The starting design is an antibody Fv that sits against the strands and loops of a DUF2283 domain-containing protein, mainly through its heavy-chain CDR-H3 loop. All structures and binding effects here are computed from modelled interfaces, not measured.

Target: MKFEYDKTVDAGYIYVADDIAEGEAVKTIQLNDNIILDFDKNGKLLGIEILDASKVLNKNVLLQSE

Starting design: VH: QVQLVQSGAEVKKPGSSVKVSCKASGGDFSLLIISWVRQAPGQGLEWMGWILPISGRTNYAQKFQGRVIITADESSNTAYMELNSLKSEDTAVYYCAKPANYQGYNILRAHRNPFDIWGQGTMVTVSS VL: DIVLTQTPLSLPVSLGDQASISCRSSQSLLDSDGNNLLHWYLQKPGQSPKLLIYKASKRASGVPDRFSGSGSGTDFTLKISRVEAEDLGVYFCSQTYNYTSITFGAGTKLELK

Predicted structure:
Amino acid sequence: MKFEYDKTVDAGYIYVADDIAEGEAVKTIQLNDNIILDFDKNGKLLGIEILDASKVLNKNVLLQSE
Amino acid sequence: QVQLVQSGAEVKKPGSSVKVSCKASGGDFSLLIISWVRQAPGQGLEWMGWILPISGRTNYAQKFQGRVIITADESSNTAYMELNSLKSEDTAVYYCAKPANYQGYNILRAHRNPFDIWGQGTMVTVSS
Amino acid sequence: DIVLTQTPLSLPVSLGDQASISCRSSQSLLDSDGNNLLHWYLQKPGQSPKLLIYKASKRASGVPDRFSGSGSGTDFTLKISRVEAEDLGVYFCSQTYNYTSITFGAGTKLELK
């Protein structure tokens, strides 16, 4: 699992695997205003996008992204 | 496939404002990134800014900071670009465009992707 | 801002010629994942720009294989192996390395001699 954080847009992304190939994500579900889920063609979770990440994630998690 | 359809041509006087609309269809508007790019007659392309409709978060090119307002209305699947204090050099075709979603709705990657869908463009003429 | 310098600004050709267009960046466009964040667009007269090549060398969907992109870091090239009439127009390079200040080259007009 890999987490990336971009402070410029205040967004994070959790890769369930280490990366997502082009065309691999075929279905996206918005869980709420802050959380978006991406799935492959077989229904496996690929990643989780976290919007306004500084408001919904612990500061220790954001610092771990480097 | 996403389609972007823009409002019609406008003629404005110097000092006034213009608001151009960009209606999206065929995708999930809230999860798109919408950029605005303009092109003066016979000139190159100039990026103005982007919006993420789900959060309303924007980023503006420094040249337009203070004059441009980009907004989105999720209920109508429409983004707007408002340019204030118009000058004759603002005469241009204004495009909306979206980056490709090669890796899903991953905003960190999508910002790095090229614009794969463009609106048809809106001519704005500023003359006295 | 990242400045993109295209050469030539005008490229007269005959149909069937090879064509080559250069884009030079004021700084490296190679990201930490090994991607060159430089893209090529074609704008035909009266039309919106259309994506041709992304990440320096990848063809967009529906783009013929006579178009190829190459280069890394600061120096990039778009090649057309055999120019057809539908290829005429203005070619722009663009960078998304700095997604808070996206920029374009000035354009290269591909036109008949």
């Amino acid at each position: 699992m890999k987490f990336e954080y971009d402070k410029t847009v205040d967004a994070g992304y959790i890769y369930v695997a280490d990366d997502i190939a082009e065309g691999e994500a075929v279905k996206t579900i918005q869980l709420n205003d802050n959380i978006i889920l991406d799935f492959d063609k077989n229904g496996k979770l690929l990643g989780i996008e976290i919007l306004d990440a500084s408001k919904v994630l612990n500061k220790n998690v954001l610092l771990q992204s480097e | 496939q996403v389609q972007l359809v823009q409002s019609g041509a406008e003629v404005k006087k110097p000092g006034s404002s213009v608001k151009v609309s960009c209606k999206a269809s065929g995708g999930d508007f809230s999860l798109l990134i919408i950029s605005w790019v303009r092109q003066a007659p016979g000139q190159g392309l100039e990026w103005m800014g982007w919006i993420l409709p789900i959060s309303g978060r924007t980023n503006y090119a420094q040249k337009f900071q203070g004059r441009v307002i980009i907004t989105a209305d999720e209920s109508s699947n429409t983004a707007y670009m408002e340019l204030n204090s118009l000058k004759s050099e603002d005469t241009a075709v204004y495009y909306c465009a979206k980056p490709a979603n090669y890796q899903g709705y991953n905003i960190l990657r999508a910002h790095r992707n090229p614009f794969d869908i463009w609106g048809q463009g809106t001519m704005v003429t500023v003359s006295s | 801002d990242i400045v993109l310098t295209q050469t030539p600004l005008s490229l007269p050709v005959s149909l069937g010629d090879q064509a080559s267009i250069s884009c030079r960046s004021s700084q490296s466009l190679l990201d930490s994942d090994g991607n060159n964040l430089l893209h090529w667009y074609l704008q035909k007269p009266g039309q919106s720009p259309k994506l041709l090549i992304y990440k320096a060398s990848k063809r967009a969907s529906g783009v013929p294989d006579r178009f190829s992109g190459s280069g890394s870091g600061t120096d990039f090239t778009l090649k057309i192996s055999r120019v057809e009439a539908e290829d005429l127009g203005v070619y722009f390079c663009s960078q998304t390395y700095n997604y808070t200040s996206i920029t374009f080259g000035a354009g290269t007009k591909l036109e008949l001699k």

Numbering runs sequentially along each chain. CDR-H3 reaches from target Glu4 and Tyr15 across to Glu22 and Thr28. CDR-H2 rests on target Val9 and Leu51, while light-chain Tyr54, Lys55 and Lys58 surround target Glu22. Each mutant is compared with the parent, the best design so far.

## Mutant 1

Should I prioritize heavy-chain Y102R with Y105W?

Result: No; predicted binding falls. In CDR-H3, Tyr102 packs against target Glu22 and makes a backbone hydrogen bond with target Gly23, whereas arginine only grazes Glu22. The bulkier Trp105 trades target Thr28 for Ala25, and the pose shifts. Either replacement could be responsible, and neither is kept.

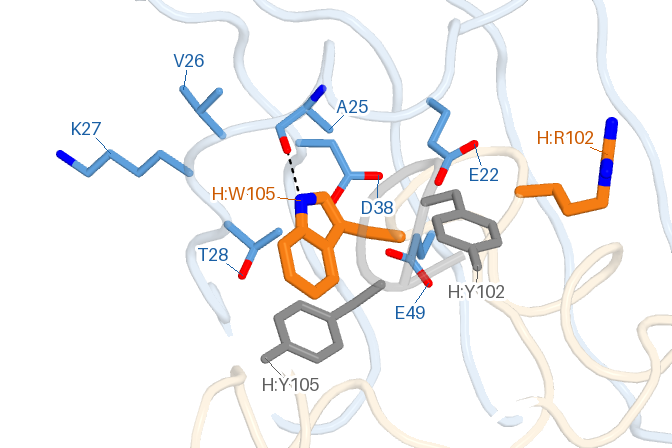
Heavy-chain Y102R and Y105W near target Glu22, Ala25 and Thr28, with old side chains gray, new ones orange and target residues blue. The close-ups each come from a single predicted structure, whose polar contacts are dashed; the text counts only contacts that most of the models share.

## Mutant 2

Would heavy-chain G104N with R109N make a stronger or weaker candidate?

Result: Much weaker, the prediction suggests, and both are discarded. The mutant cannot be placed reliably on the target. In the parent, Gly104 lies near target Ala25 and Asp38, and Arg109 bonds with target Glu4 and Tyr15. Crowding at the glycine or loss of the arginine might explain the drop.

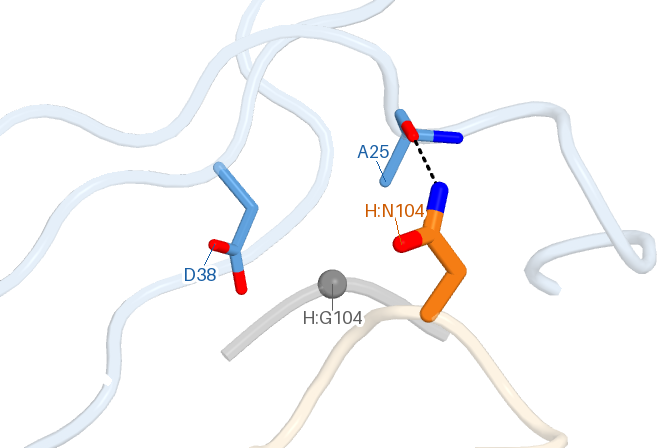
Heavy-chain G104N beside target Ala25 and Asp38.

## Mutant 3

Is it true that heavy-chain Y102L with L108R leaves binding unaffected?

Result: No, predicted binding rises, and this becomes the parent. Leu102 preserves the contacts with target Glu22 and Gly23. Leu108 lies against target Glu4, Tyr5, Asp6 and Ala11; arginine keeps the Asp6 contact and forms a salt bridge with Glu4. A positive charge plausibly suits this acidic strand, though its effect is not isolated.

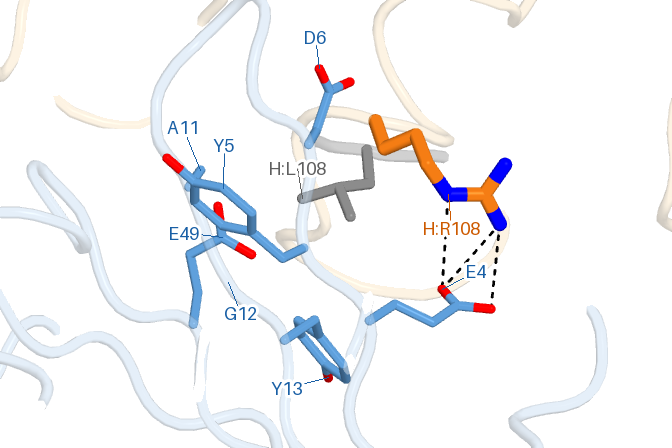
Heavy-chain L108R among target Glu4, Asp6 and Ala11.

## Mutant 4

Does heavy-chain L31F with Q103Y hurt or help?

Result: Neither, as modelled, so the parent stays. In CDR-H1, Phe31 adds target Ile29 and Gln30 to leucine's contacts with Thr28 and Ile36. Tyr103 packs against target Ala21 and Glu22 but gives up glutamine's hydrogen bond to the target Ile20 backbone. Salt bridges from heavy-chain Arg109 and light-chain Lys55 also disappear, perhaps offsetting the added packing.

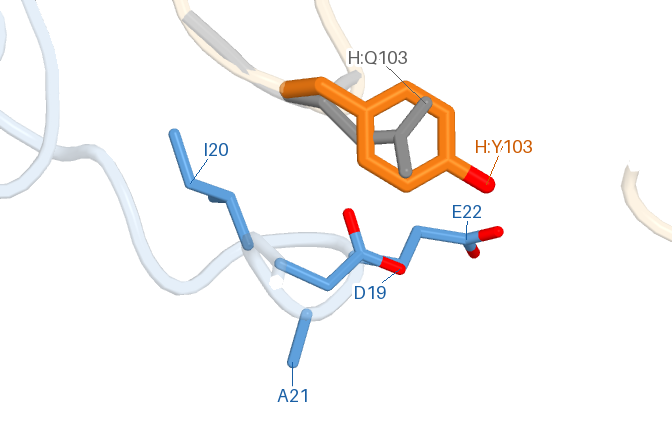
Heavy-chain Q103Y beside target Ile20, Ala21 and Glu22.

## Mutant 5

Does heavy-chain L31W with Q103F improve, impair or maintain binding?

Result: It is predicted to impair binding severely and is dropped. No dependable pose emerges. Tryptophan may be too large against target Thr28 and Ile36, or phenylalanine, with no polar group, may fit poorly beside target Ile20 and Glu22.

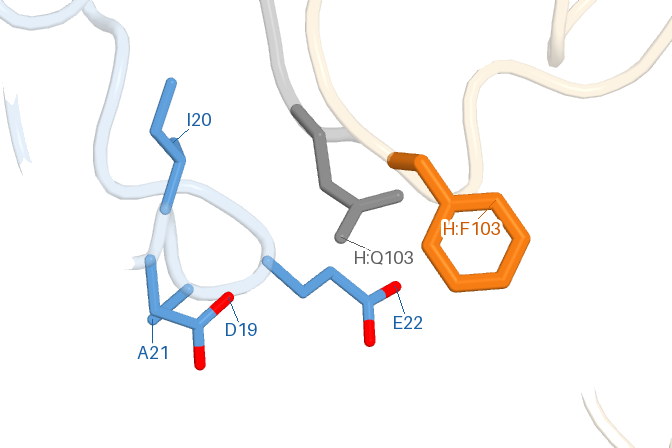
Heavy-chain Q103F near target Ile20 and Glu22.

## Mutant 6

What consequence does heavy-chain R57K with A110I have?

Result: Predicted binding becomes stronger, and both carry forward. In CDR-H2, Lys57 still packs on target Val9 but lacks arginine's hydrogen bond to its backbone. Neither Ala110 nor Ile110 consistently touches the target. The contacts do not explain this gain.

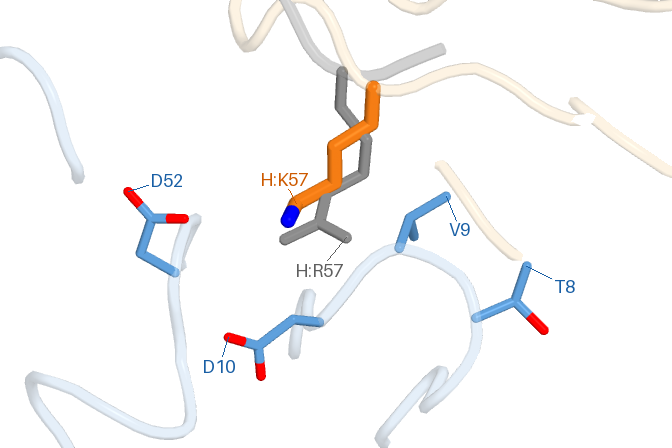
Heavy-chain R57K near target Val9 and Asp52.

## Mutant 7

Should I prioritize heavy-chain Y105V with light-chain K58R?

Result: No; predicted binding falls sharply, and the pose becomes uncertain. The parent's Tyr105 packs against target Ile36 and Glu49, with a backbone hydrogen bond to target Asp38. Lys58, in CDR-L2, pairs with target Glu22. Since arginine preserves that charge, the short valine is the likelier cause, though untested alone. Neither is kept.

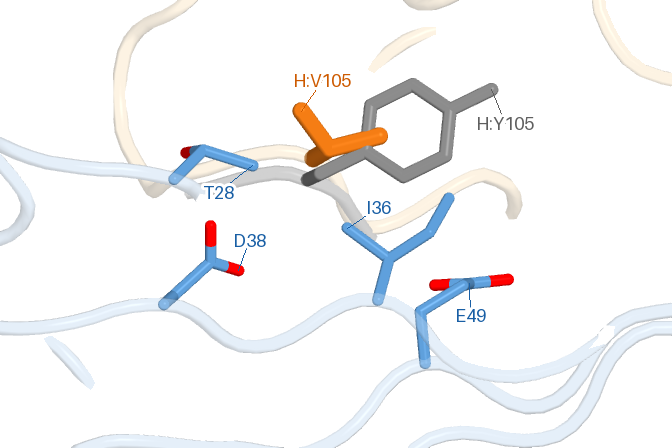
Heavy-chain Y105V near target Ile36, Asp38 and Glu49.

## Mutant 8

Would heavy-chain I107V with light-chain Y54I make a stronger or weaker candidate?

Result: Weaker, by prediction, so the parent stays. Val107 retains isoleucine's packing on target Val9 and Glu49 and adds a backbone hydrogen bond to Glu49. At framework position 54, isoleucine loses tyrosine's packing and hydrogen bond with target Glu22. Light-chain Lys55 also loses its bridge to Glu22, so the damage may center there.

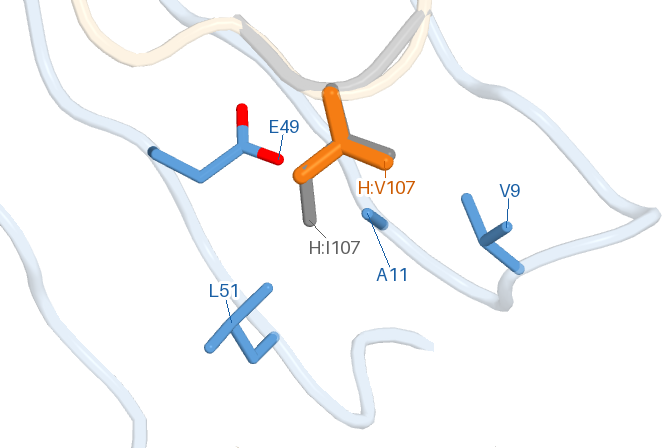
Heavy-chain I107V beside target Val9 and Glu49.

## Mutant 9

Is it true that heavy-chain S30K with N101Q leaves binding unaffected?

Result: No, binding is expected to rise, making this the parent. Neither Ser30 nor Asn101 has a steady target contact. Lys30 now hydrogen-bonds to target Gln30, and Gln101 to target Thr28. Longer polar side chains seem to bring this strand within reach.

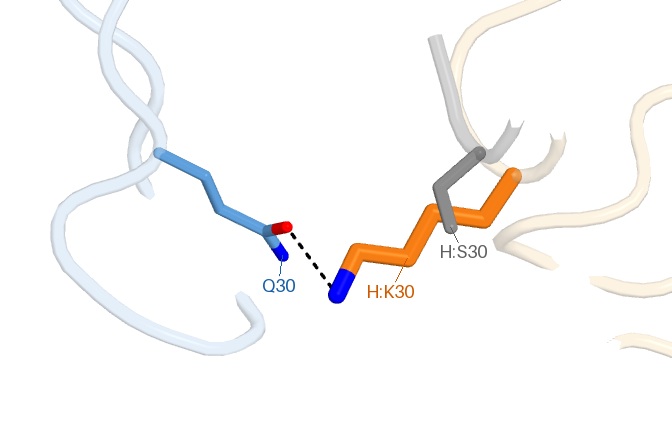
Heavy-chain S30K beside target Gln30.

## Mutant 10

Does heavy-chain H111L hurt or help?

Result: It helps predicted binding and is kept. Both histidine and leucine only brush target Val9, so direct contact offers little explanation. Nearby, heavy-chain Ile107 regains a backbone hydrogen bond to target Glu49, and heavy-chain Arg108 switches its salt bridge from target Glu4 to Asp6. Leucine may subtly reseat CDR-H3, although the hydrogen bond from heavy-chain Lys30 is lost.

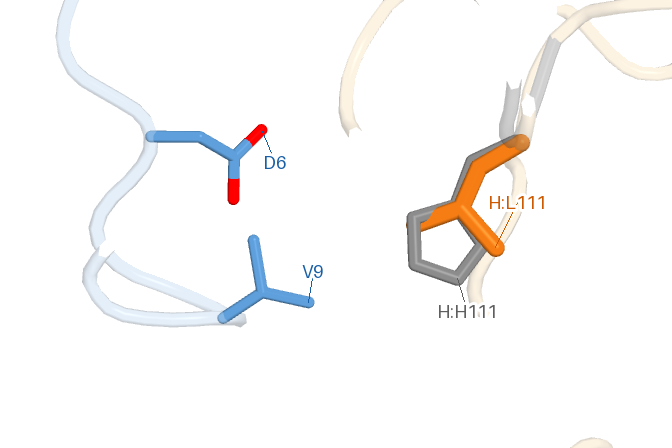
Heavy-chain H111L near target Asp6 and Val9.

## Mutant 11

On this parent, does heavy-chain L31F with Q103Y improve, impair or maintain binding?

Result: It likely maintains predicted binding and is not adopted. Phe31 packs against target Thr28, Ile29, Gln30 and Ile36, where leucine only skims the surface. Tyr103 adds target Ala21 but again forfeits the hydrogen bond to target Ile20, and heavy-chain Arg108 loses its salt bridge. Gains and losses may cancel.

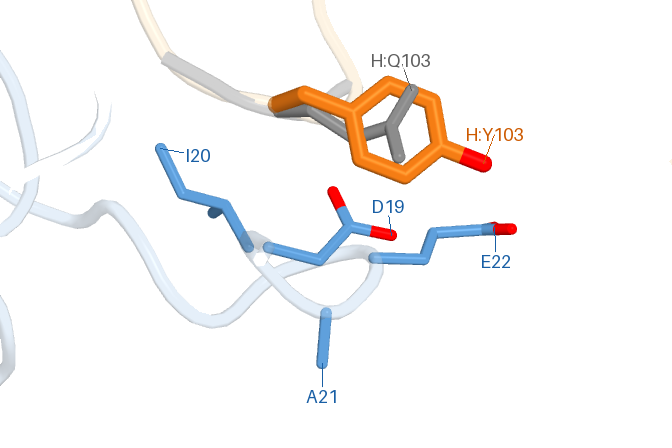
Heavy-chain Q103Y alongside target Ile20, Ala21 and Glu22.

## Mutant 12

What consequence does heavy-chain Y105H with R109E have?

Result: Essentially none is predicted, and the parent stays. His105 keeps the contacts with target Ile36 and Asp38, loses Thr28, and hydrogen-bonds to Glu49 where tyrosine packs. Glu109 gives up arginine's bonds to target Glu4, Asp19 and Tyr15 and puts a negative charge near Glu4. The contacts do not readily explain this tolerance, unless histidine compensates.

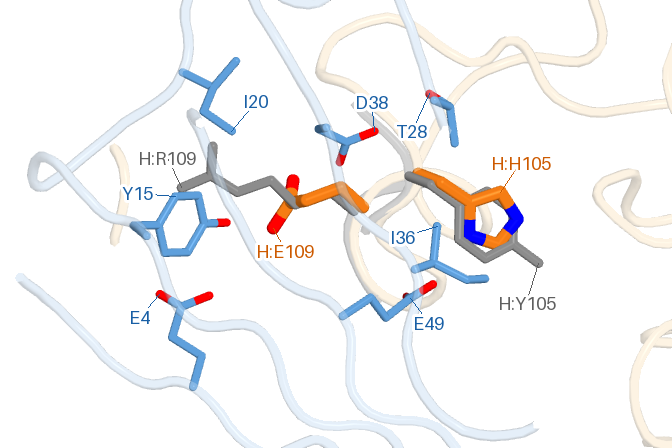
Heavy-chain Y105H and R109E with target Glu4, Tyr15, Ile36 and Glu49.

## Mutant 13

Should I prioritize heavy-chain R109D with light-chain T100S?

Result: No; modelled binding falls, and both are dropped. Asp109 keeps a hydrogen bond to target Tyr15 but loses the salt bridges to target Glu4 and Asp19. In CDR-L3, serine and threonine alike only graze target Thr8. The lost bridges may matter, but the tolerated Glu109 mutant shows that charge cannot be the whole explanation.

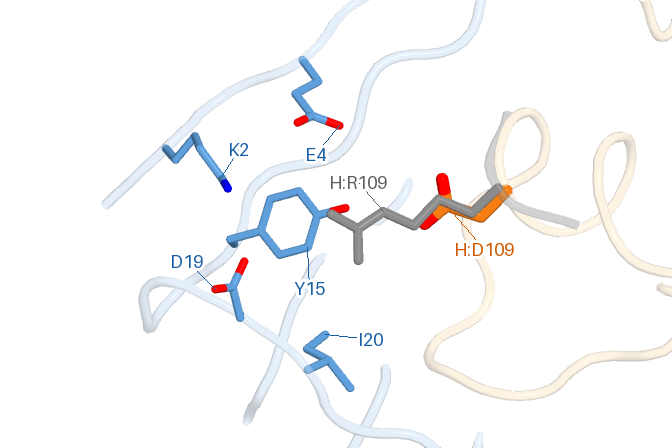
Heavy-chain R109D near target Glu4, Tyr15 and Asp19.

## Mutant 14

Would heavy-chain N106A with R108Y make a stronger or weaker candidate?

Result: Far weaker in the prediction, so neither is kept. Ala106 still touches target Tyr13 but lacks asparagine's hydrogen bond to target Tyr15. Tyr108 hydrogen-bonds to target Glu4 and packs on Asp6, Ala11 and Tyr13, yet cannot form arginine's salt bridge. The extra packing apparently fails to make up for the lost polar interactions.

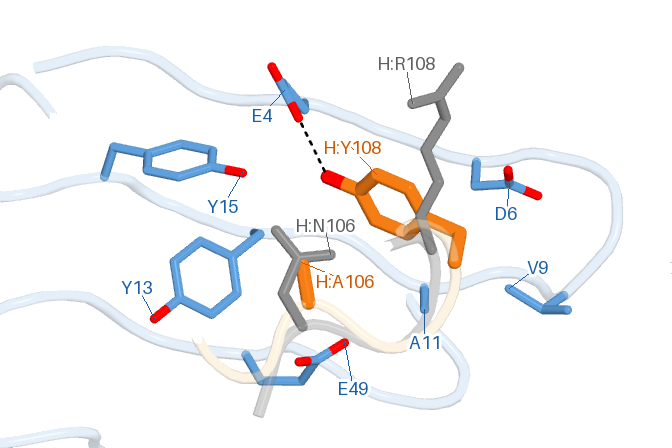
Heavy-chain N106A and R108Y among target Glu4, Asp6, Tyr13 and Tyr15.

## Mutant 15

Is it true that heavy-chain R108Q with L111A leaves binding unaffected?

Result: No, computed binding drops, and the parent stays. Neutral Gln108 packs on target Asp6 without a salt bridge, and Ala111 loses leucine's faint contact with target Val9. Heavy-chain Arg109 also loses its hydrogen bond to target Tyr15. Lost charge, a looser loop or both could contribute.

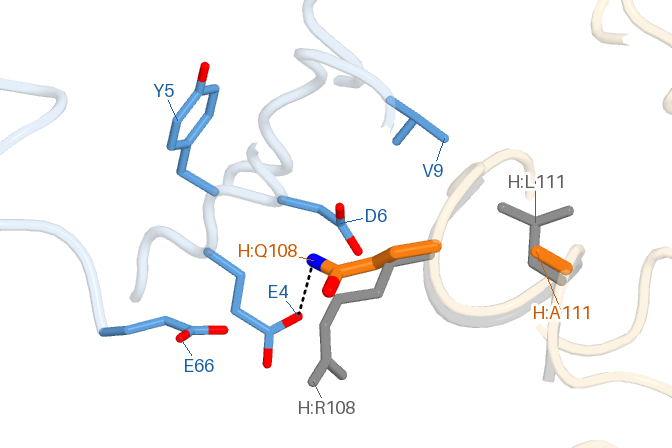
Heavy-chain R108Q and L111A near target Asp6 and Val9.

## Mutant 16

Does heavy-chain L31F alone hurt or help?

Result: Neither; predicted binding is about the same, so it is not adopted. Phenylalanine turns leucine's glancing contacts into packing on target Thr28, Gln30 and Ile36, while heavy-chain Tyr105 loses its contact with Thr28. The two rings may simply compete for the same surface.

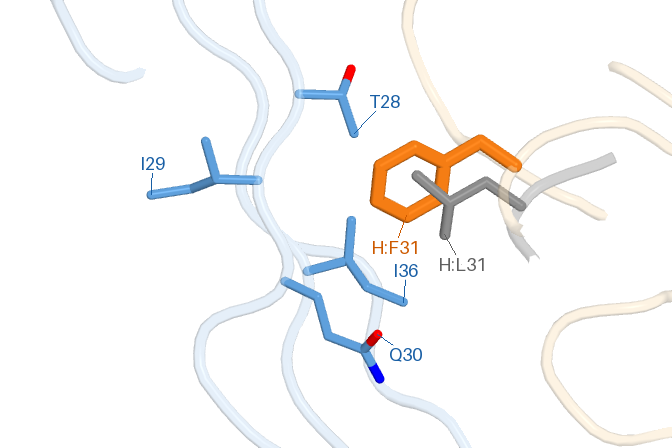
Heavy-chain L31F against target Thr28, Gln30 and Ile36.

## What the target wants

The best design overall is mutant 10, carrying heavy-chain S30K, R57K, N101Q, Y102L, L108R, A110I and H111L. Its predicted binding is far better than the starting design's, and its interface is modelled with confidence.

Final design: VH: QVQLVQSGAEVKKPGSSVKVSCKASGGDFKLLIISWVRQAPGQGLEWMGWILPISGKTNYAQKFQGRVIITADESSNTAYMELNSLKSEDTAVYYCAKPAQLQGYNIRRILRNPFDIWGQGTMVTVSS VL: DIVLTQTPLSLPVSLGDQASISCRSSQSLLDSDGNNLLHWYLQKPGQSPKLLIYKASKRASGVPDRFSGSGSGTDFTLKISRVEAEDLGVYFCSQTYNYTSITFGAGTKLELK

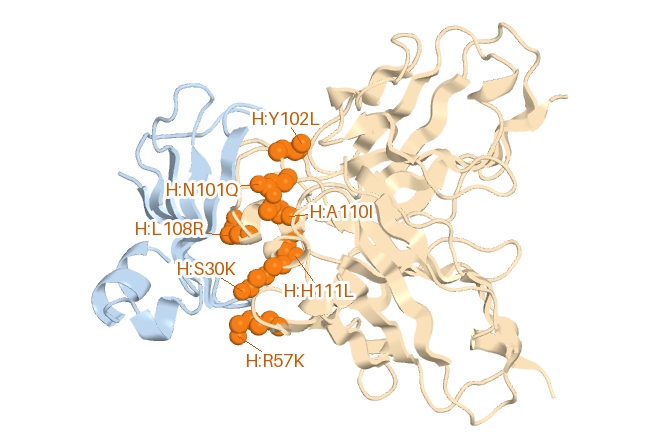
The final complex, with the target pale blue, the binder pale orange and the changed side chains as orange spheres.

The predictions favor a CDR-H3 that combines packing with well-placed polar groups. Heavy-chain Arg108 and Arg109 meet target Asp6, Glu4 and Asp19, although Arg109 is replaceable in one pairing. Heavy-chain Asn106 hydrogen-bonds to target Tyr15, hydrophobic Ile107 covers Val9 and Glu49, and a tyrosine or histidine ring at heavy-chain 105 lies on target Ile36. Around target Glu22, the favored arrangement is heavy-chain Leu102 and Gln103 with light-chain Tyr54, Lys55 and Lys58.

At the margins, the predictions favor leucine at heavy-chain 111, the only gain traced to a single replacement. The heavy-chain pairs Lys57 with Ile110 and Lys30 with Gln101 are also favored, though the latter's hydrogen bonds do not persist in the final model.

The predictions argue against uncharged side chains at heavy-chain 108, removing the polar groups of heavy-chain Asn106 or light-chain Tyr54, replacing heavy-chain Gly104, and valine or tryptophan at heavy-chain 105, though each warning comes from paired replacements. Extra bulk at heavy-chain 31 brings no predicted benefit, even when it adds contacts.